The target is an ArsC family reductase.

Target sequence: MSVTLYGIKNCDTVKKARKWLDTNSVPYTFHDFRVDGISKTLVNHILKQVDVETLINKRGTTWRKLSDKEKEIKNKTQAVELMVENPTIIKRPVLDVNKKIFVGFSDESYKSIKF

Starting binder sequence: SMKEIISGMNLKEIYEMLAILQKELDKNEEDLSAIQIIKQRGRYLQDQVSSLFHSGKITLQQYLKTMSYLNDFVDDTSDLIEIQKKKRQ

Structure prediction before any mutation:
């Protein structure tokens, strides 16, 4: 069984997800986007299961400060490049359970996951 | 039946307050104290959505969608707080 949690260490939602996993005795690896970086390979893996609209936080400050040209995503390749260059536009956390991707956290969403 | 103890916000009011908080955040992106207050108000909205769901006033899909927006907002404030703390070092 392989469980990896991706996010940014000091985000509230990431802290809540880590607490949930700890409380439920689910062993996991934590990958911090700011410390460990993010690869095109990882982003492409996520995008096989989750569309770009679900994965990007368009309400966030980083997205809102991008130029109009940068915001004009016409294909998957451009989306991947943008996310690698600007990891904070990616919604957090992303949970990988045996290659299955879950985006975001709530108690209700995590309760339904088979570990 | 148990009386509703907390007279809170409905879903429309929660979205209206989130819009207000977003405007306040845009005006205060470099003010650490203001961002921290805005973050706490975002956490309050998360609590209100949870209360609506657990009291049966909104559906699971409304809860998941709204909580996703609020989580995104609160996480954005966390990012800005870290940026401002680094500028002070």
């Amino acid at each position: 069984m392989s469980v990896t949690l991706y996010g940014i260490k000091n985000c509230d939602t990431v802290k809540k997800a880590r607490k949930w996993l700890d409380t439920n005795s689910v062993p996991y690896t934590f990958h911090d986007f700011r410390v460990d970086g993010i690869s095109k390979t990882l982003v492409n893996h996520i995008l096989k299961q989750v569309d770009v609209e679900t994965l990007i936080n368009k309400r966030g400050t980083t997205w809102r400060k991008l130029s109009d040209k940068e915001k004009e995503i016409k294909n998957k390749t451009q989306a991947v490049e943008l996310m690698v260059e600007n990891p904070t536009i990616i919604k957090r956390p992303v949970l990988d359970v045996n290659k299955k991707i879950f985006v975001g956290f709530s108690d209700e969403s995590y309760k339904s996951i088979k570990f | 039946s148990m009386k509703e103890i907390i007279s809170g916000m409905n879903l429309k009011e929660i979205y209206e307050m989130l819009a207000i908080l977003q405007k306040e955040l845009d005006k205060n992106e470099e003010d650490l104290s203001a961002i921290q207050i805005i973050k706490q108000r975002g956490r309050y909205l998360q609590d209100q959505v949870s209360s609506l769901f657990h009291s049966g006033k909104i559906t699971l899909q409304q809860y998941l969608k709204t909580m996703s927006y609020l989580n995104d907002f609160v996480d954005d404030t966390s990012d800005l707080i870290e940026i401002q703390k680094k500028k002070r070092q």

All structures and binding effects described here are inferred by computation, and none is measured.

## Round 1: His54 to Thr

The His54 to Thr variant, modelled with the target, is seemingly a weaker binder than the starting design. His54, on binder helix 3, only grazes target Glu108, and threonine finds no lasting partner. Binder Asp75 gains contact with target Thr13, but binder Gln46 loses its hydrogen bond to target Lys16, which may matter more. The starting design remains the running best.

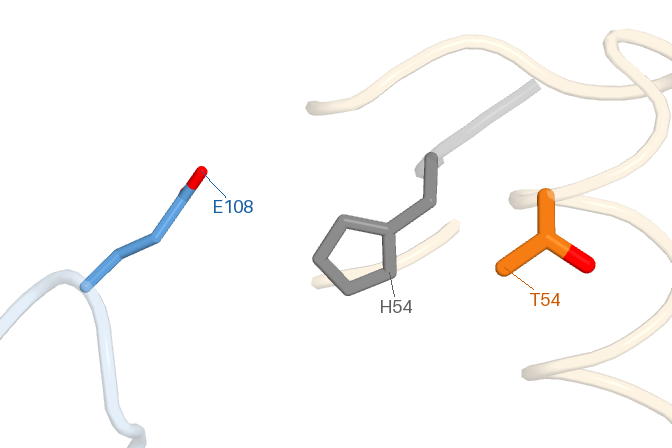
His54 to Thr near target Glu108, with the old side chain gray, the new one orange and target residues blue. These views use one predicted model apiece and draw its polar contacts as dashes; a bond that most other predictions lack is treated as absent in the text.

## Round 2: Asn71 to Arg

My guess from the modelling is that Asn71 to Arg greatly weakens binding. Asn71, on binder helix 4, rests against target Thr13 and hydrogen bonds to the backbone of target Phe105. The variant cannot be placed reliably, perhaps because arginine is too long for this spot. Asn71 stays.

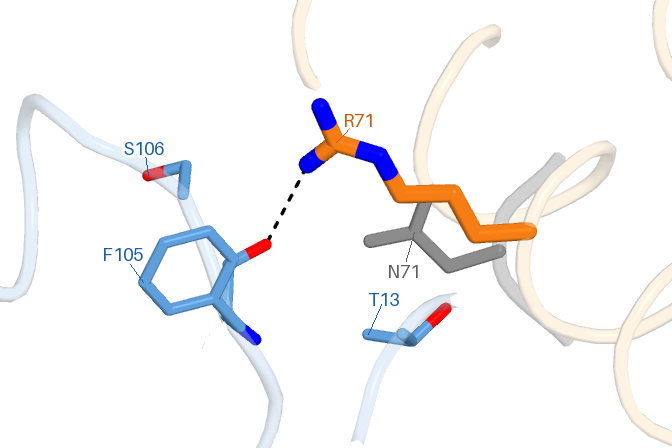
Asn71 to Arg, with target Thr13, Phe105 and Ser106.

## Round 3: Leu80 to Thr

Were the binder to take on Leu80 to Thr, the predicted result would be a loss of binding. Leu80, on helix 4, lies against target Thr61, which the shorter threonine hardly reaches. Reduced nonpolar contact is the likely cost, and leucine is kept.

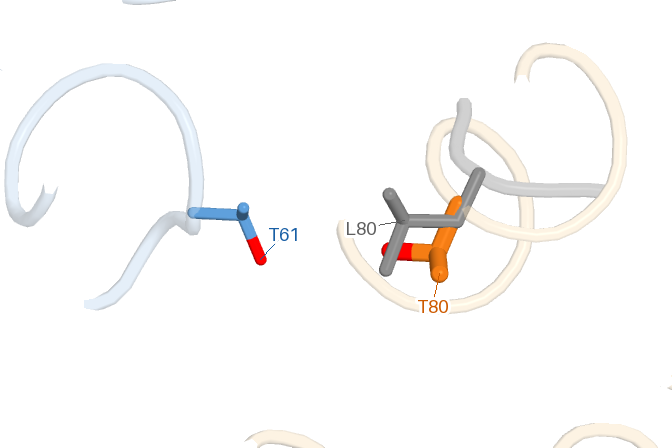
Leu80 to Thr beside target Thr61.

## Round 4: Gln22 to Ile, Lys39 to Ala

Gln22 to Ile and Lys39 to Ala in the binder: predicted to bind far more poorly than the running best. On helix 2, Gln22 only brushes target Arg59 and Arg64, while isoleucine settles against Arg64. On helix 3, alanine removes the Lys39 salt bridge to target Asp12. That is a plausible cause, though neither substitution is tested alone. Both are dropped.

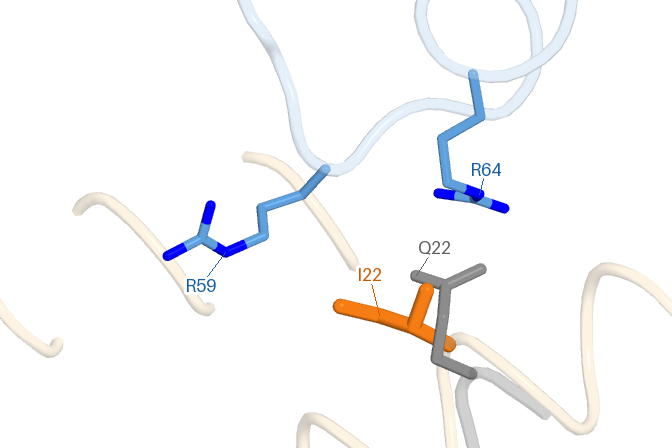
Gln22 to Ile, with target Arg59 and Arg64.

## Round 5: Glu29 to Asp, Leu64 to Met

The variant with Glu29 to Asp and Leu64 to Met is modelled as a weaker binder. Loop residue 29 keeps its salt bridge to target Lys65, while residue 64, on helix 4, gives up a faint contact with target Ser106. Binder Gln46, Phe53 and Tyr63 also lose contacts with target Lys16, Glu108 and Ser106, respectively, suggesting that this side of the interface loosens. Neither substitution is kept.

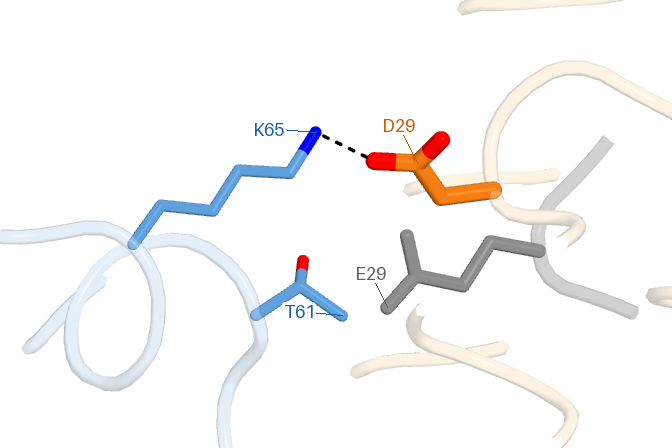
Glu29 to Asp, with target Thr61 and Lys65.

## Round 6: Glu29 to Ile, Glu82 to Arg

I expect that Glu29 to Ile with Glu82 to Arg sharply weakens binding. Ile29 touches target Lys65 but cannot form the salt bridge. On helix 4, Arg82 trades a hydrogen bond to target Asn10 for simple contact and brings positive charge near target Arg34. Removing acids from beside basic target residues probably hurts, and both glutamates stay.

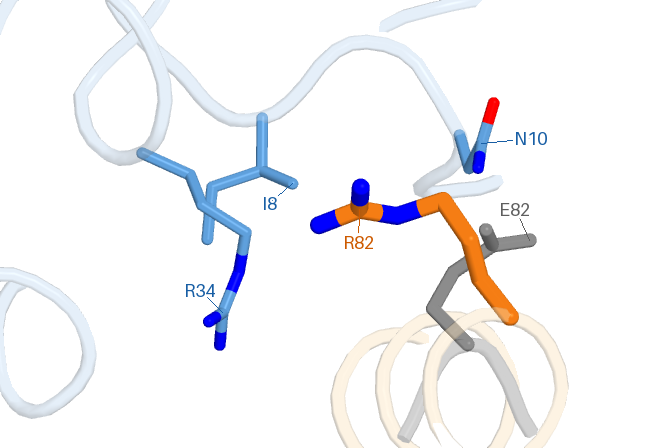
Glu82 to Arg, with target Ile8, Asn10 and Arg34.

## Round 7: Leu25 to His

Were Leu25 changed to His, computed binding would fall. Leu25, on binder helix 2, has no lasting target contact, whereas histidine hydrogen bonds to target Thr61. However, binder Leu80 comes away from Thr61, and binder Asp79 loses its salt bridge to target Arg92. The new bond apparently does not repay these losses, so Leu25 stays.

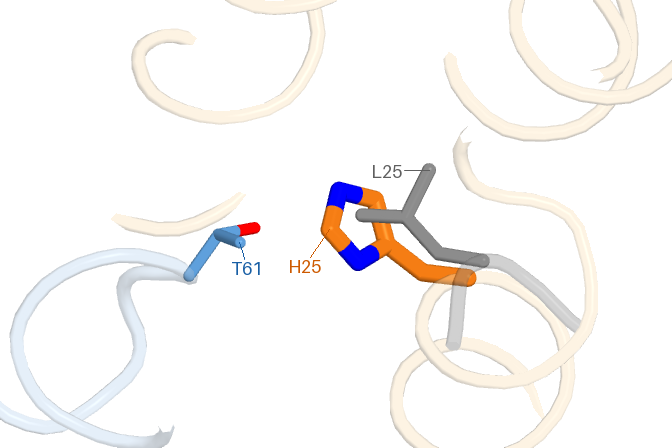
Leu25 to His beside target Thr61.

## Round 8: Lys39 to Met, Leu64 to Met

Lys39 to Met and Leu64 to Met: likely a poorer binder than the running best, by prediction. Met39 still meets target Asp12 but has no charge to pair with it, and Met64 leaves target Ser106. Binder Phe53 and Leu60 also release target Glu108. Met64 appears in round 5 too, so the missing salt bridge may not be the whole explanation. Both are discarded.

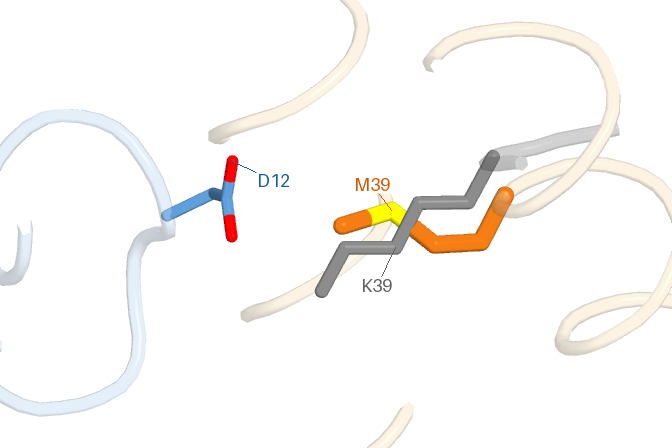
Lys39 to Met beside target Asp12.

## Round 9: Leu64 to Asn, Asp75 to Leu

The variant with Leu64 to Asn and Asp75 to Leu seems, as modelled, a much weaker binder, with no dependable placement. Leu64 only skims target Ser106, but Asp75, on helix 4, sits against target Cys11 and hydrogen bonds to the side chain and backbone of target Thr13. Leucine cannot make those bonds, making it the likelier culprit. Neither is retained.

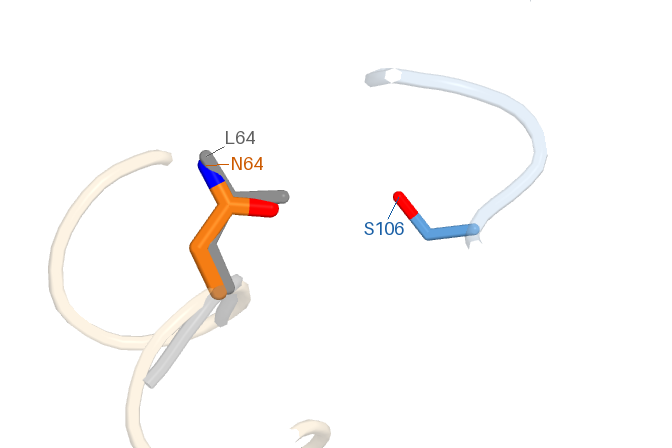
Leu64 to Asn near target Ser106, with the variant laid onto the earlier design's pose.

## Round 10: Gln22 to Arg

My reading of the prediction is that Gln22 to Arg strengthens binding. Where glutamine hardly reaches target Arg59 and Arg64, the longer arginine hydrogen bonds to the Arg59 backbone. That bond seems to outweigh repulsion from nearby Arg64. This variant becomes the running best, and Arg22 is carried forward.

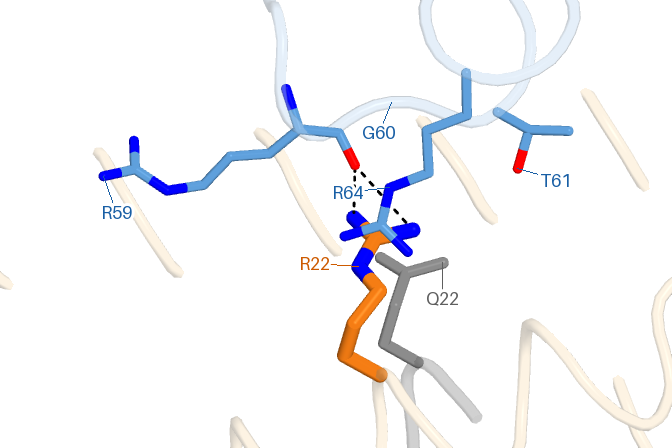
Gln22 to Arg, with target Arg59, Gly60, Thr61 and Arg64.

## Round 11: Arg43 to Ala, Leu80 to Tyr

Were the running best to take on Arg43 to Ala and Leu80 to Tyr, predicted binding would decline. Alanine removes a helix 3 salt bridge to target Asp12. Tyr80 keeps contact with target Thr61 and hydrogen bonds to target Arg64. Elsewhere, binder Glu82 gains a salt bridge to target Arg34, while binder Glu29 loses its own to target Lys65. The losses appear to dominate, and the pair is dropped.

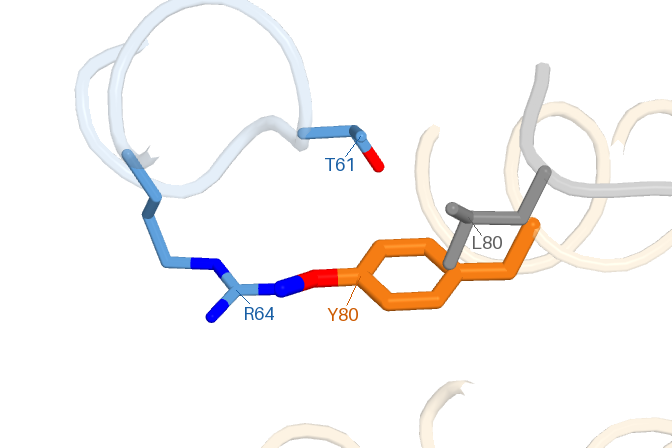
Leu80 to Tyr, with target Thr61 and Arg64.

## Round 12: Phe53 to Gln

Phe53 to Gln in the binder: expected to bind far worse than the running best. The helix 3 ring lies against target Glu108, whereas glutamine holds no stable contact. Binder Asp72 also loses its packing against target Lys91. A broad ring probably suits the nonpolar stem of the glutamate, and Phe53 stays.

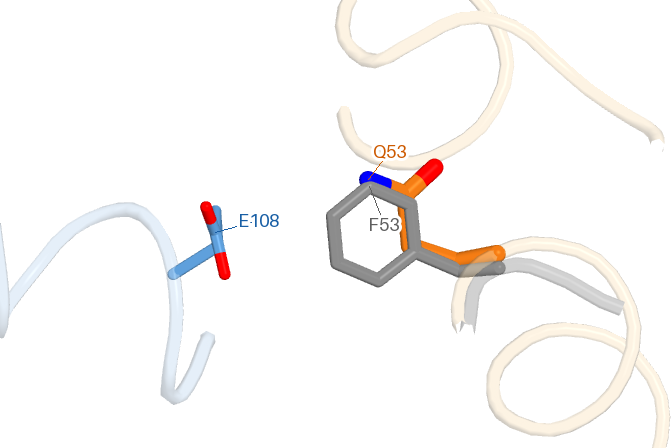
Phe53 to Gln near target Glu108.

## Round 13: Asp72 to Gln

The modelled Asp72 to Gln variant is seemingly a much weaker binder. Asp72, on helix 4, nestles against target Asn57 and Lys91 and forms a salt bridge with the lysine. With neutral glutamine no convincing complex emerges, suggesting that the charge pair is an anchor. Asp72 is kept.

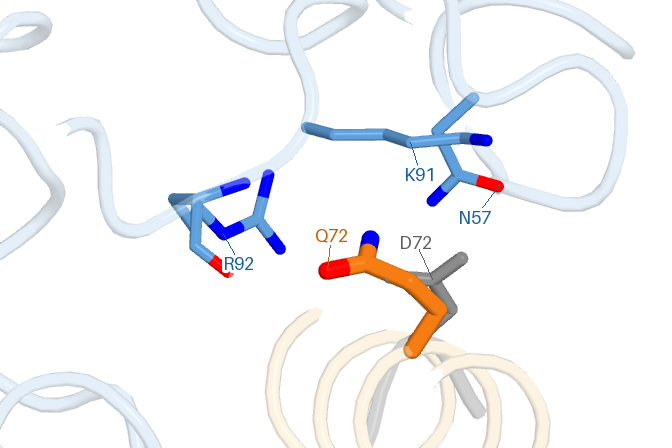
Asp72 to Gln, with target Asn57, Lys91 and Arg92.

## Round 14: Arg22 to Tyr, Asn71 to Leu

My guess from the computation is that Arg22 to Tyr with Asn71 to Leu severely weakens binding. The original side chains hydrogen bond to the target backbone at Arg59 and Phe105, respectively. Losing those bonds may be responsible, but the variant's placement is too uncertain to interpret. Both substitutions are set aside.

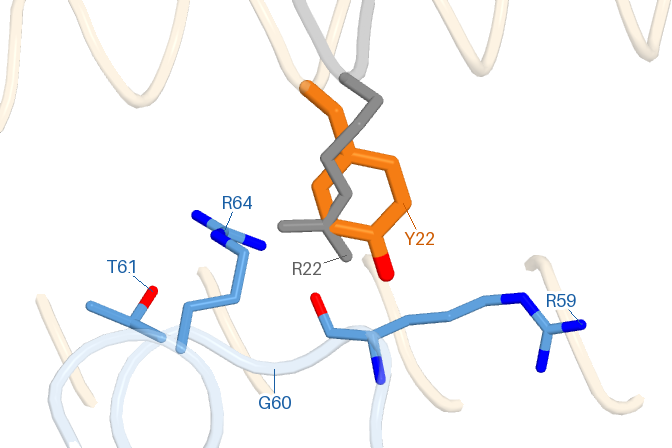
Arg22 to Tyr, with target Arg59, Gly60, Thr61 and Arg64.

## Round 15: Leu80 to Phe

Were Leu80 changed to Phe, the expected result would be weaker binding. Both side chains rest on target Thr61, so that contact does not explain the result. Binder Arg22 now lies against target Arg59, close to its positive charge, which might contribute. Leu80 stays.

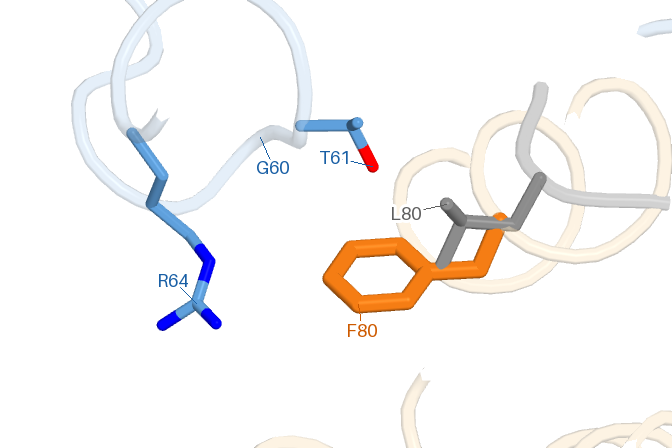
Leu80 to Phe, with target Gly60, Thr61 and Arg64.

## Round 16: Asn71 to Leu

Asn71 to Leu alone: a far poorer predicted binder than the running best. Leucine touches target Thr13 and Lys16, but its side chain cannot hydrogen bond to target Phe105. Binder Phe53 and Tyr63 also lose their hold around target Glu108. This substitution could by itself account for round 14, and it is not kept.

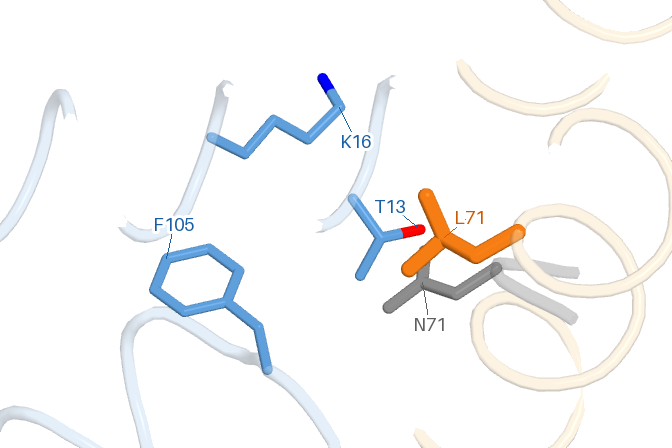
Asn71 to Leu, with target Thr13, Lys16 and Phe105.

## Round 17: Leu60 to Ile, Tyr63 to Leu

The variant with Leu60 to Ile and Tyr63 to Leu appears in the model to bind more weakly. Both helix 4 positions still meet target Glu108, but Leu63 lacks tyrosine's contact with target Ser106. The shorter reach may be the cause, though Ile60 could contribute. Neither is carried forward.

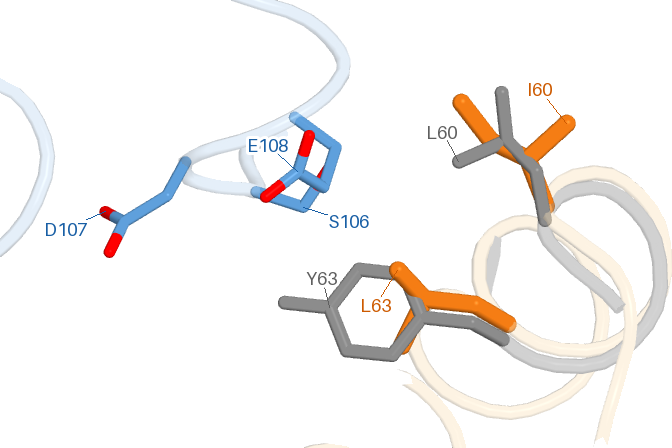
Tyr63 to Leu and Leu60 to Ile, with target Ser106, Asp107 and Glu108.

## Round 18: His54 to Asn, Asp72 to Lys

I expect that His54 to Asn with Asp72 to Lys weakens binding. The binder docks differently: residue 54 leaves target Glu108 to hydrogen bond with the backbone of target Met1, and Lys72 has no lasting partner. Repulsion from target Lys91, formerly paired with Asp72, plausibly drives the shift. The running best is unchanged.

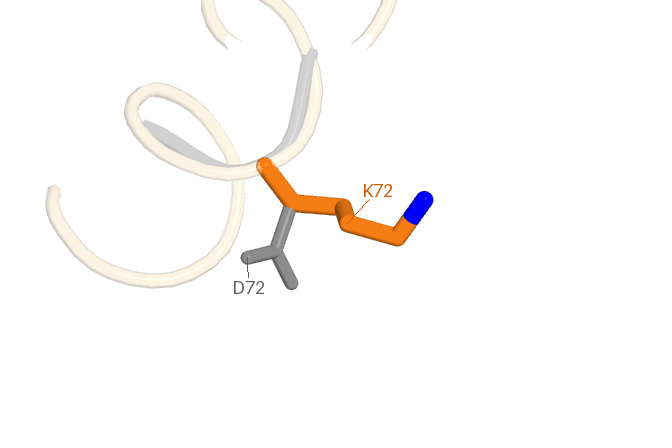
Asp72 to Lys, with the old binder laid onto the new pose and no target residue close enough to draw.

## Round 19: Asp75 to Asn, Ser78 to Asp

Were the binder to take on Asp75 to Asn and Ser78 to Asp, the result would be a large improvement in predicted binding. Asn75 gives up contacts with target Cys11 and the Thr13 backbone, but still hydrogen bonds to Thr13 and now engages target Arg92 through packing and backbone hydrogen bonds. A turn along helix 4, Ser78 only grazes target Asn10 and Asp12, whereas Asp78 meets Cys11 and hydrogen bonds to the Asp12 backbone.

Binder His54 also gains a hydrogen bond to target Glu108, while binder Tyr69 leaves target Arg59. Moving the acid may keep the target's Cys11 region engaged while freeing position 75 for Arg92, though neither substitution can be credited alone. Both are kept.

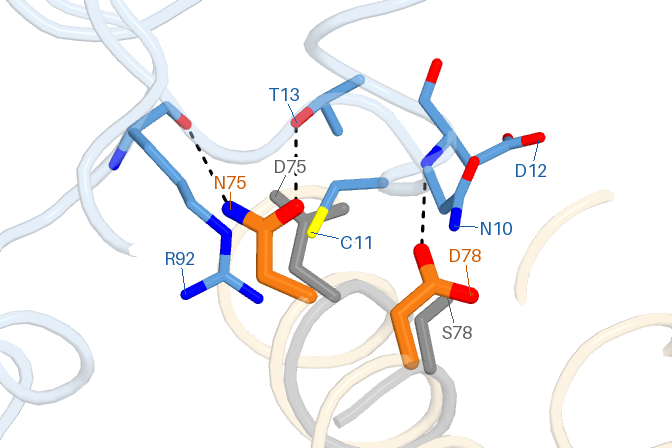
Asp75 to Asn and Ser78 to Asp, with target Asn10, Cys11, Asp12, Thr13 and Arg92.

## The resulting design

The best design overall carries Gln22 to Arg, Asp75 to Asn and Ser78 to Asp. It is predicted to bind far better than the start, with a confidently modelled interface.

Final binder sequence: SMKEIISGMNLKEIYEMLAILRKELDKNEEDLSAIQIIKQRGRYLQDQVSSLFHSGKITLQQYLKTMSYLNDFVNDTDDLIEIQKKKRQ

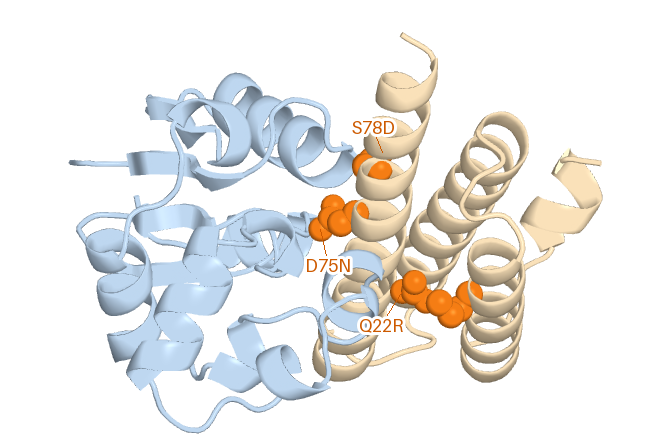
The whole final complex, with the target pale blue, the binder pale orange and side chains that differ from the start as orange spheres.

## What the predictions favor

The predictions favor short polar side chains along the middle of binder helix 4: Asn71 for the target's Phe105 backbone, acidic Asp72 for target Lys91, and Asn75 together with Asp78 for target Cys11 to Thr13 and Arg92. At binder position 80, leucine suits target Thr61 better than smaller threonine or bulkier phenylalanine.

Around this core, they favor complementary charges. Binder Lys39 and Arg43 face target Asp12, binder Asp26 and Glu29 face target Arg64 and Lys65, and binder Asp79 and Glu82 face target Arg92 and Arg34, although the support comes only from modelled contacts and paired substitutions. Binder Arg22 is an exception, apparently because it reaches the target backbone. Near target Ser106 and Glu108, they favor the binder's aromatic Phe53 and Tyr63, alongside Leu60 and His54.

They argue against arginine or leucine at binder position 71, neutralizing or reversing the charge at 72, removing the ring at 53, and adding new contacts at the expense of established ones.